The starting design is a nanobody against phosphoribosyl-ATP pyrophosphatase from Alphaproteobacteria, and it sits mainly on the helix near the target's N-terminus and the loop that follows.

Target: MHSFSLDDLAAIISARAQSTASSSYTKSLLEAGPGRAAKKFGEEAVELVIAAVEGKRPEIVSEAADVLYHLLVLLASRGVTLDEALAELERRTSQSGHEEKAARPGAKSAAR

Starting nanobody: QVKLQESGGGLVQPGGSLRLSCASSVPIRILTRMGWYRQAPGKQRELVAGITKRGITNYADSVKGRFTISRDDAKNTVFLQMNSLTTEDTAVYYCNALLSFWGDSEDYWGQGTQVTVSS

Predicted starting complex, target first:
């Protein structure tokens, strides 16, 4: 059984962006522009912080879902894909201590 | 922008078989259900067969035992195998998909493929 993934969520958001339904919440956020999407994401992020501090598991799960959803809507509002964000995370695993060590010791401060 | 494209329609003799395909522009695993409807000349569009994301199927009484709906998630495609066709099966067959999420629901429709059963 295939479990629901962030790729699935991204596909849903993409489909809703082209919705003709007058009541699509996702489309309404995207049409309002990045400012509205950013505000909703910030609000949900604060709610998740509160839920995490209070320690009520169902609320943490609910707010985490809201954060994931609104994060992807915010990215979409600026044409940024989930895959771009994941590629950056993958890059950070490929830049092991090998490359980091070479950049640290004796690093030049030649830039003005 | 769920886009559905039907194929596999055509002319067939009574007693023959056809297999319809419906390709989706999005992964079909995100769609709540998919199905086939048909519309014969002068008739209302009617459900033929449906399949949920979990594989639960339902059929119109007129096609039970003759038609089989199936899905291939890897190919993003739903199929309708139509056997023992009769002239009463002549219609335009439409692929349909329902996406329900976050309290909203939307149906998507293909352009249709003609199936003609005649001697």
């Amino acid at each position: 059984m295939h479990s629901f993934s962030l790729d699935d969520l991204a596909a849903i958001i993409s489909a809703r962006a082209q919705s003709t339904a007058s009541s699509s919440y996702t489309k309404s956020l995207l049409e309002a522009g990045p400012g509205r999407a950013a505000k909703k994401f910030g609000e949900e992020a604060v709610e998740l912080v509160i839920a995490a501090v209070e320690g009520k598991r169902p609320e943490i799960v609910s707010e985490a879902a809201d954060v994931l959803y609104h994060l992807l809507v915010l990215l979409a509002s600026r044409g940024v894909t989930l895959d771009e964000a994941l590629a950056e995370l993958e890059r950070r695993t490929s830049q092991s201590g090998h490359e980091e060590k070479a950049a640290r010791p004796g690093a030049k401060s030649a830039a003005r | 922008q769920v886009k559905l494209q039907e194929s596999g329609g055509g002319l067939v003799q009574p007693g023959g078989s056809l297999r319809l395909s419906c390709a989706s522009s999005v992964p079909i695993r995100i769609l709540t259900r998919m199905g086939w409807y048909r519309q014969a000349p002068g008739k209302q569009r009617e459900l033929v067969a449906g399949i949920t994301k979990r594989g639960i199927t339902n059929y119109a009484d007129s096609v039970k035992g003759r038609f089989t709906i199936s899905r291939d998630d890897a190919k993003n495609t739903v199929f309708l195998q139509m056997n023992s066709l009769t002239t009463e099966d002549t219609a335009v067959y439409y692929c349909n998909a329902l996406l329900s999420f976050w309290g909203d629901s939307e149906d998507y429709w293909g352009q249709g493929t003609q199936v003609t059963v005649s001697s």

Residues are numbered sequentially along each chain, without an antibody numbering scheme. What each substitution does is inferred from predicted structures, so poses and outcomes alike are computed, not measured.

In the nanobody's CDR1, Arg29 forms a salt bridge with target Asp8 and a hydrogen bond with target His2, while Ile30 rests against target Asp8, Ala11 and Ile12. In CDR3, Phe101 lies on target Leu9, Ile12 and Tyr69, with Trp102 alongside. The backbones of nanobody Leu99 and Asp104 hydrogen-bond to target Arg16, and nanobody Glu106 reaches target Ser19 and Thr20. Each round alters the baseline, the best nanobody so far.

Round 1. What does Trp102→Tyr do in CDR3?

Result: It is predicted to be harmless, ranking about the same, and the baseline stays. Tryptophan lies against target Tyr25, Asp66 and Tyr69. Tyrosine keeps both aromatic neighbours and hydrogen-bonds to Asp66, but the new bond brings no apparent gain.

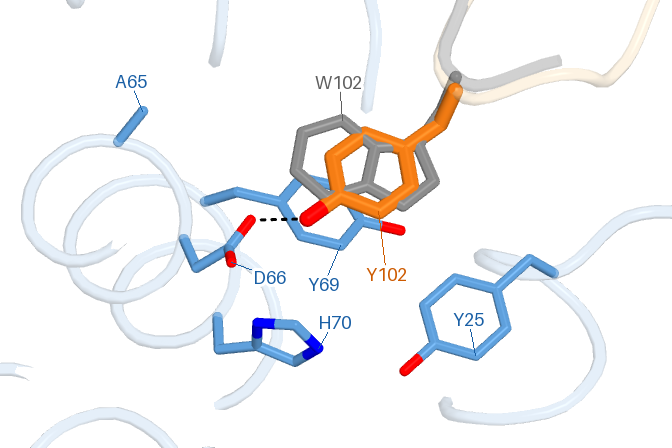
Trp102→Tyr near target Tyr25, Asp66 and Tyr69, with the old side chain gray, the new one orange and target residues blue. These views use one predicted model apiece and draw its polar contacts as dashes; the text counts only contacts that most of the models share.

Round 2. How does the nanobody fare with Arg29→Lys, Leu99→Phe, Asp104→Trp and Ser105→Gly?

Result: It ranks far worse and is dropped. The variant cannot be placed reliably, so its contacts are unknown. Lysine keeps the charge facing target Asp8, but larger rings replace both residues that bond to target Arg16. Crowding is possible, though no single substitution can be blamed.

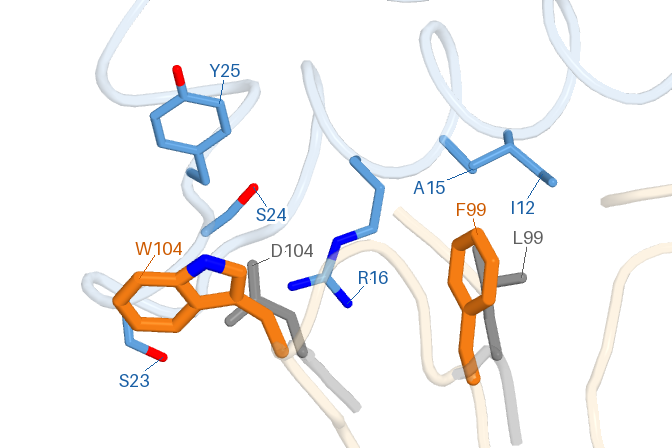
Asp104→Trp and Leu99→Phe near target Ile12, Arg16 and Tyr25.

Round 3. What follows from Ile30→Tyr, Ser100→Thr, Phe101→Ile and Asp104→Ile?

Result: Computed binding goes down sharply, and the baseline stands. No dependable pose emerges. Both nanobody side chains covering target Ile12, at 30 and 101, change shape, and isoleucine cannot make the side-chain hydrogen bond from Asp104 to the target's Tyr25 backbone. Any of these could contribute.

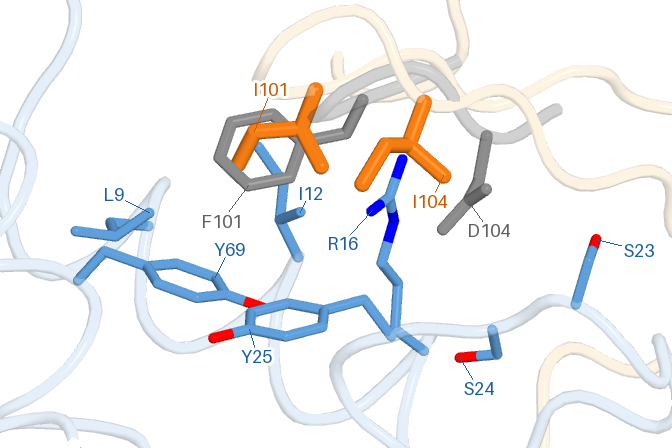
Phe101→Ile and Asp104→Ile near target Leu9, Ile12, Arg16 and Tyr69.

Round 4. Where do Phe101→Leu, Trp102→Phe, Ser105→Leu and Tyr108→Arg leave the design?

Result: It is a poorer predicted binder and is set aside. Its position on the target is uncertain. Nanobody Ser105 and Tyr108 only graze the target in the baseline, so shrinking the two side chains beside target Tyr69 is a plausible, unproven cause.

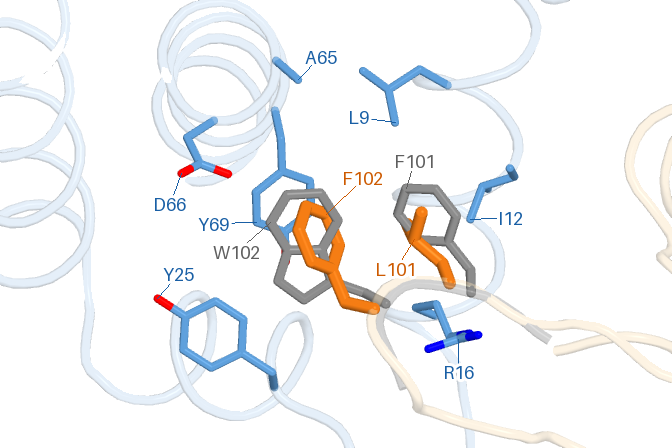
Phe101→Leu and Trp102→Phe near target Leu9, Ile12 and Tyr69.

Round 5. What is the effect of Phe101→Met, Trp102→Tyr, Asp104→Ser and Glu106→Phe?

Result: The set is predicted to be harmful and is not kept. The pose is unresolved. Tyr102 is tolerated alone, which points toward the other substitutions: they remove the ring over target Leu9 and Ile12 and both carboxylates that bond to the target's Ser19–Tyr25 stretch.

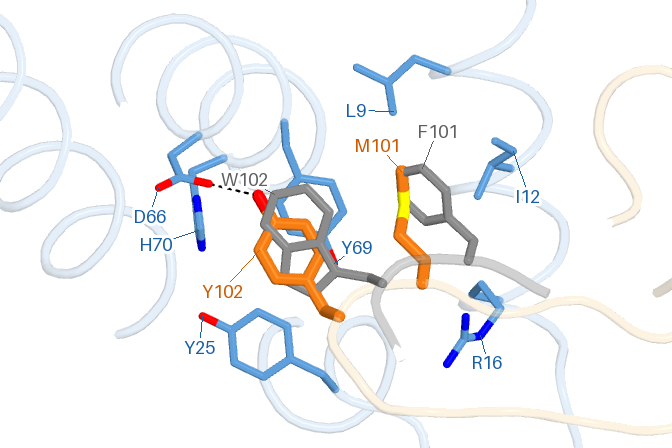
Trp102→Tyr and Phe101→Met near target Ile12, Tyr25, Asp66 and Tyr69.

Round 6. How do Leu99→Gln, Phe101→Trp, Trp102→Val and Glu106→Thr compare with the baseline?

Result: They rank worse and are discarded. With no trustworthy pose, explanations remain tentative. Tryptophan may be too large for the site Phe101 occupies, and threonine may be too short to reach target Ser19 and Thr20 as glutamate does.

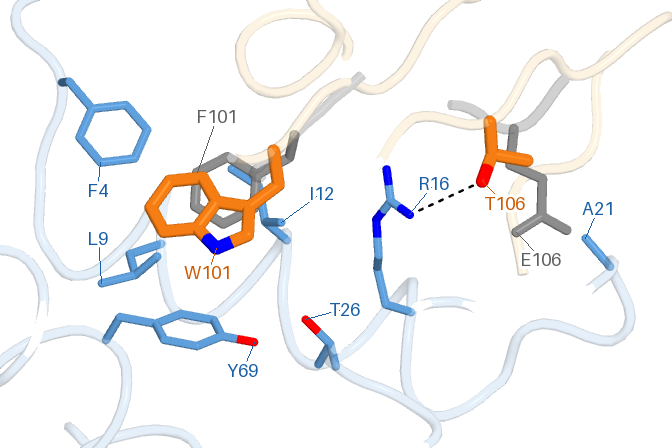
Phe101→Trp and Glu106→Thr near target Leu9, Ile12, Ala21 and Tyr69.

Round 7. What happens with Pro27→Tyr, Asp104→Glu, Glu106→Tyr and Tyr108→His?

Result: Computed binding goes down, so the baseline is unchanged. The nanobody finds no well-defined placement. Glutamate preserves the charge at 104 but adds a carbon, which could misalign the bond to the target's Tyr25 backbone. The accompanying substitutions prevent a firm conclusion.

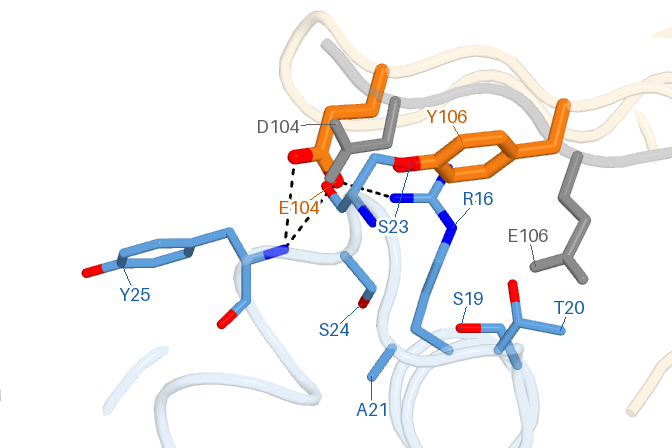
Glu106→Tyr and Asp104→Glu near target Arg16, Ser19, Thr20 and Tyr25.

Round 8. What does Trp102→Gln do on its own?

Result: It is predicted to be helpful, and this variant becomes the baseline. Glutamine gives up tryptophan's contacts with target Tyr25 and Asp66 and only brushes Tyr69. Those losses do not explain the gain, but they suggest that a large ring is unnecessary here. In this baseline, nanobody Leu99 also leans on target Arg16, and Asp104 on target Ser24.

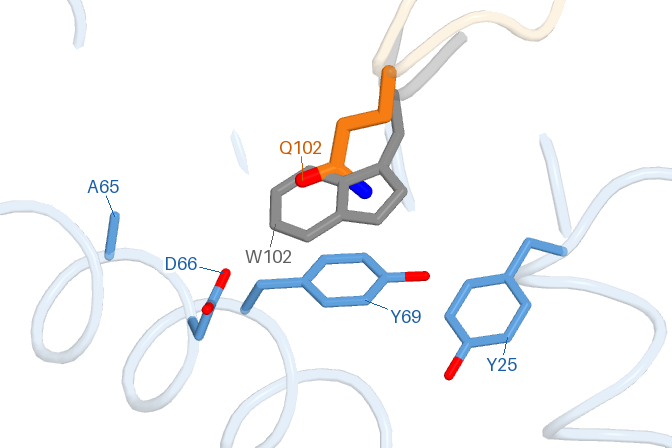
Trp102→Gln near target Tyr25, Asp66 and Tyr69.

Round 9. With Gln102 in place, what comes of Arg29→Ile, Leu99→Ile, Ser100→Asn and Ser105→Val?

Result: The variant is a much poorer predicted binder and is dropped. Its contacts cannot be read reliably. Isoleucine offers neither charge nor a side-chain hydrogen bond to target Asp8, and the three CDR3 substitutions all border target Arg16, so either region could be responsible.

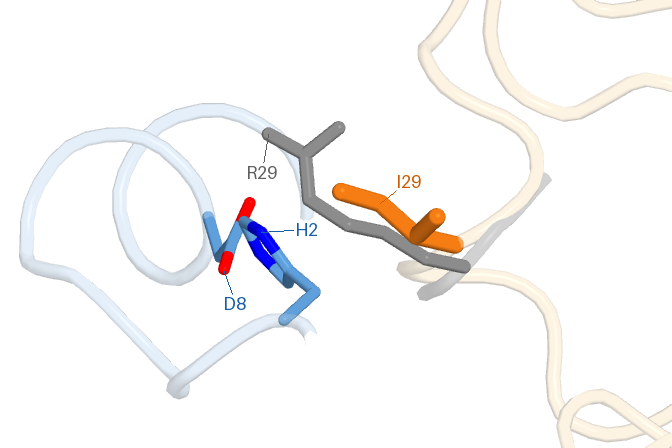
Arg29→Ile near target His2 and Asp8.

Round 10. How does the design respond to Ile30→Val, Lys53→Arg, Arg54→Gly and Gln102→Arg?

Result: It ranks worse, and the baseline holds. The shorter Val30 still meets target Asp8 and Ile12 but loses Ala11. Arg102 gains a salt bridge with target Asp66 and lies against Tyr69, while CDR2 positions 53 and 54 make no lasting contact before or after. The thinner hydrophobic contact may matter, and the added salt bridge does not rescue the set.

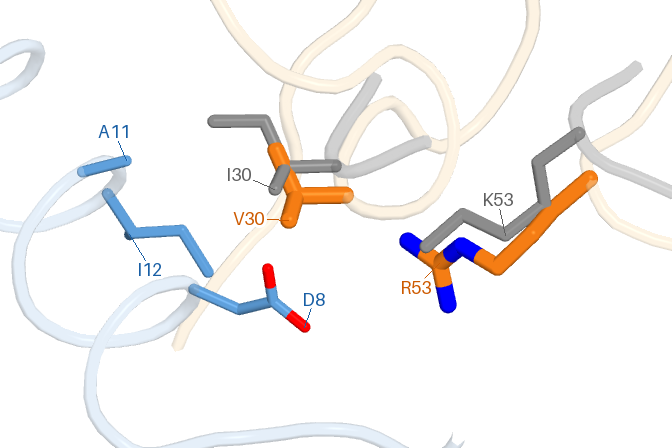
Ile30→Val and Lys53→Arg, shown with target Asp8, Ala11 and Ile12.

Round 11. What is the outcome of Arg29→Gln alone?

Result: Computed binding goes down, and arginine stays. Glutamine still touches target His2 but loses the salt bridge and all other contact with target Asp8. This isolated change suggests that the acidic side chain needs a partner from CDR1.

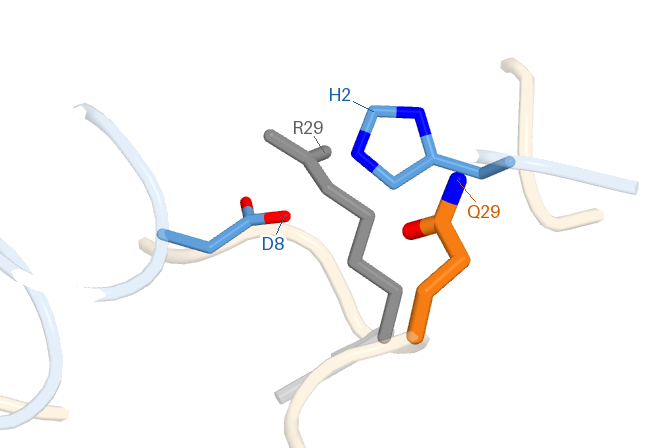
Arg29→Gln near target His2 and Asp8.

Round 12. How does Asp104→Ala affect the design?

Result: The substitution is predicted to be harmful and is rejected. Alanine retains the backbone hydrogen bond to target Arg16, but loses the contact with target Ser24 and the bond to the target's Tyr25 backbone. Aspartate's short carboxylate probably helps anchor CDR3 by accepting a hydrogen bond from that main chain.

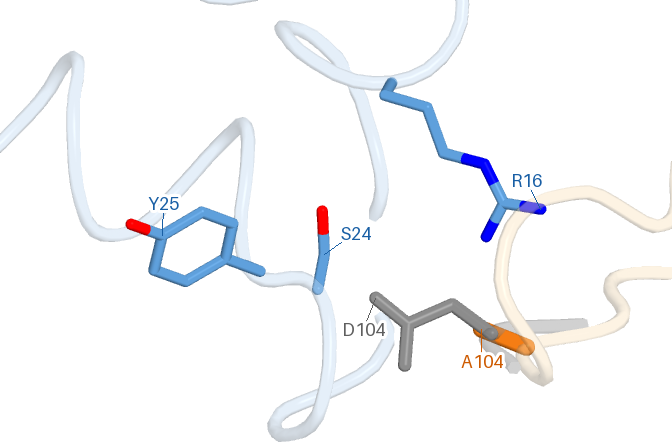
Asp104→Ala near target Arg16, Ser24 and Tyr25.

Round 13. What do Arg29→Asp, Ser100→Asn, Asp104→Gly and Ser105→Thr do together?

Result: The design ranks far worse and is not carried forward. No credible pose is found. It loses both side chains that appeared useful in the previous two rounds, and the new Asp29 could repel target Asp8.

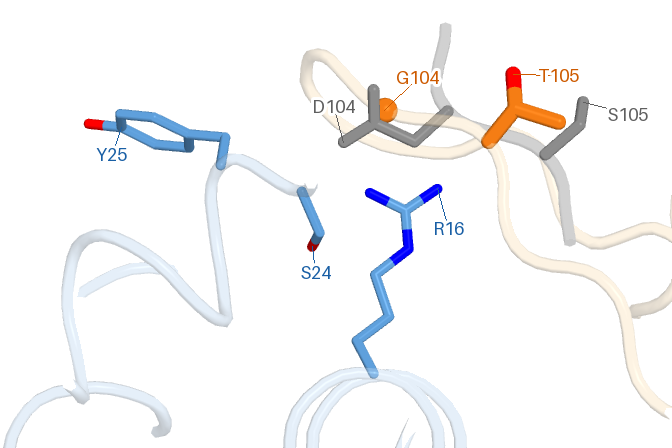
Asp104→Gly and Ser105→Thr near target Arg16, Ser24 and Tyr25.

Round 14. What happens with Leu99→Trp in CDR3?

Result: Computed binding falls steeply, and leucine stays. Leucine rests against target Arg16 and bonds to it through its backbone, whereas the tryptophan variant has no reliable placement. The bulky indole probably cannot fit against the target helix while keeping that bond.

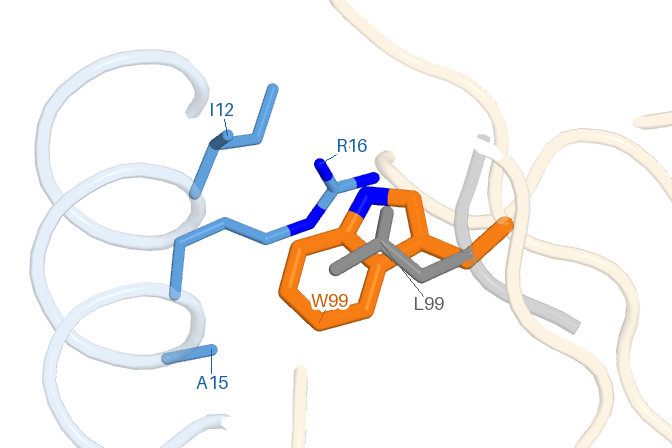
Leu99→Trp near target Ile12, Ala15 and Arg16.

Round 15. How do Pro27→Asp, Leu99→Asn, Ser100→Pro and Asp104→Asn fare?

Result: They yield a much poorer predicted binder, which is discarded. The pose is again uncertain. Proline may distort CDR3 beside target Arg16, the asparagines remove a hydrophobic side chain and a charge, and Asp27 adds negative charge near target Asp8. These effects cannot be separated.

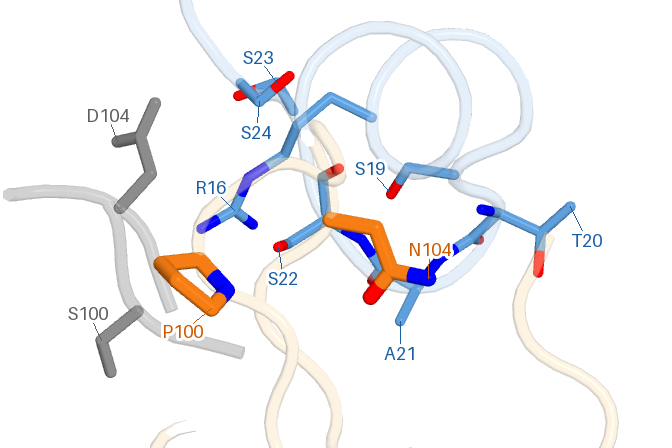
Asp104→Asn and Ser100→Pro near target Arg16, Ser23 and Ser24, with the variant laid onto the earlier design's pose.

Round 16. What follows from Pro27→Ile, Gln102→Trp, Asp104→Phe and Ser105→Trp?

Result: The combination is predicted to be very harmful, and the baseline remains. There is no firm pose to inspect. Restoring Trp102 undoes the gain of round 8, and Phe104 lacks the carboxylate that bonds to target Tyr25. Three added aromatic side chains may also crowd CDR3.

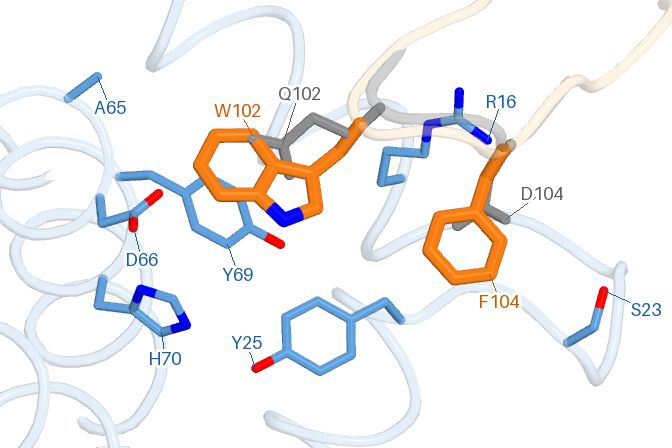
Asp104→Phe and Gln102→Trp near target Arg16, Tyr25, Asp66 and Tyr69.

Round 17. What is the effect of Pro27→Arg, Arg29→Thr, Leu31→Phe and Lys53→Arg?

Result: The variant ranks far better and becomes the baseline. Where Pro27 only skims target Ala11, Arg27 lies against target Asp7 and takes over the salt bridge with Asp8. Thr29 leaves target His2 but hydrogen-bonds to Asp8, giving that residue two polar partners. Phe31 has no persistent target contact, and Arg53 just brushes target His2.

Elsewhere, nanobody Leu99 gains contact with target Ile12, the Gln1 backbone bonds to target Gln18, and Glu106 sits less closely against target Ser19. The rearrangement around Asp8 is a plausible source of the gain, although none of the four substitutions is tested alone.

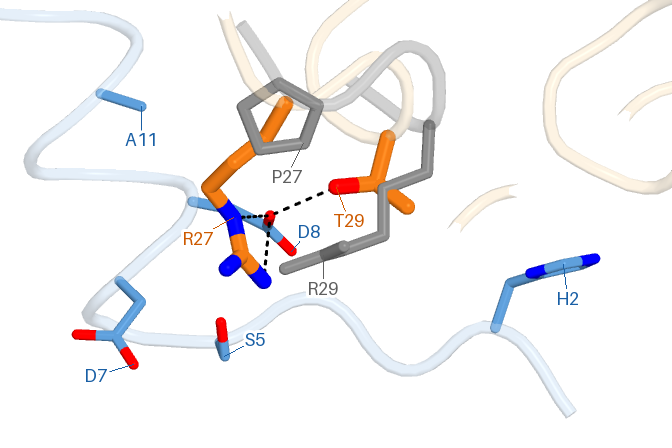
Arg29→Thr and Pro27→Arg near target His2, Asp7, Asp8 and Ala11.

The best design overall comes from round 17. It carries Pro27→Arg, Arg29→Thr, Leu31→Phe, Lys53→Arg and Trp102→Gln, ranks far better than the start and has a confidently predicted interface.

Final nanobody: QVKLQESGGGLVQPGGSLRLSCASSVRITIFTRMGWYRQAPGKQRELVAGITRRGITNYADSVKGRFTISRDDAKNTVFLQMNSLTTEDTAVYYCNALLSFQGDSEDYWGQGTQVTVSS

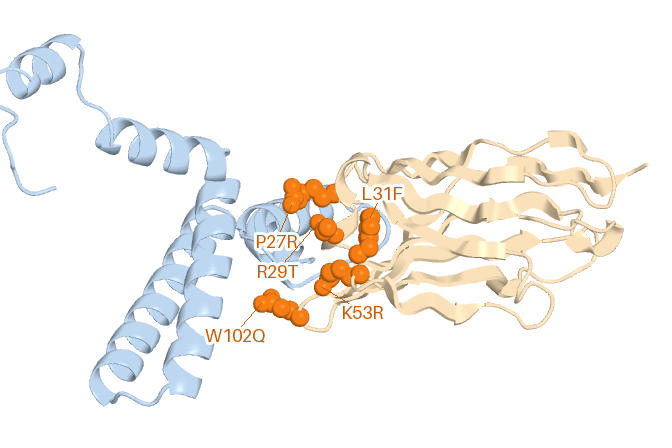
The whole final complex, with the target pale blue, the nanobody pale orange and side chains that differ from the start as orange spheres.

For this target, the predictions favor a positive charge from CDR1 facing the target's Asp8, best supplied here by Arg27 with a hydrogen bond from Thr29. They favor hydrophobic cover around target Ile12 from nanobody Ile30, Leu99 and Phe101, with the phenylalanine also reaching target Leu9 and Tyr69, although positions 30 and 101 are only varied in combinations. They also favor keeping the backbone bonds from nanobody positions 99 and 104 to target Arg16, and aspartate at 104 for the target's Tyr25 backbone. Nanobody Glu106 and Gln1 add hydrogen bonds to target Ser19 and Gln18, and at position 102 glutamine ranks above tryptophan or tyrosine.

The predictions argue against leaving target Asp8 without a charged partner, putting a side chain as bulky as tryptophan at nanobody position 99, or removing the carboxylate at 104. They show no clear reward for bonding to target Asp66, and every round that changes several CDR3 residues at once ranks worse.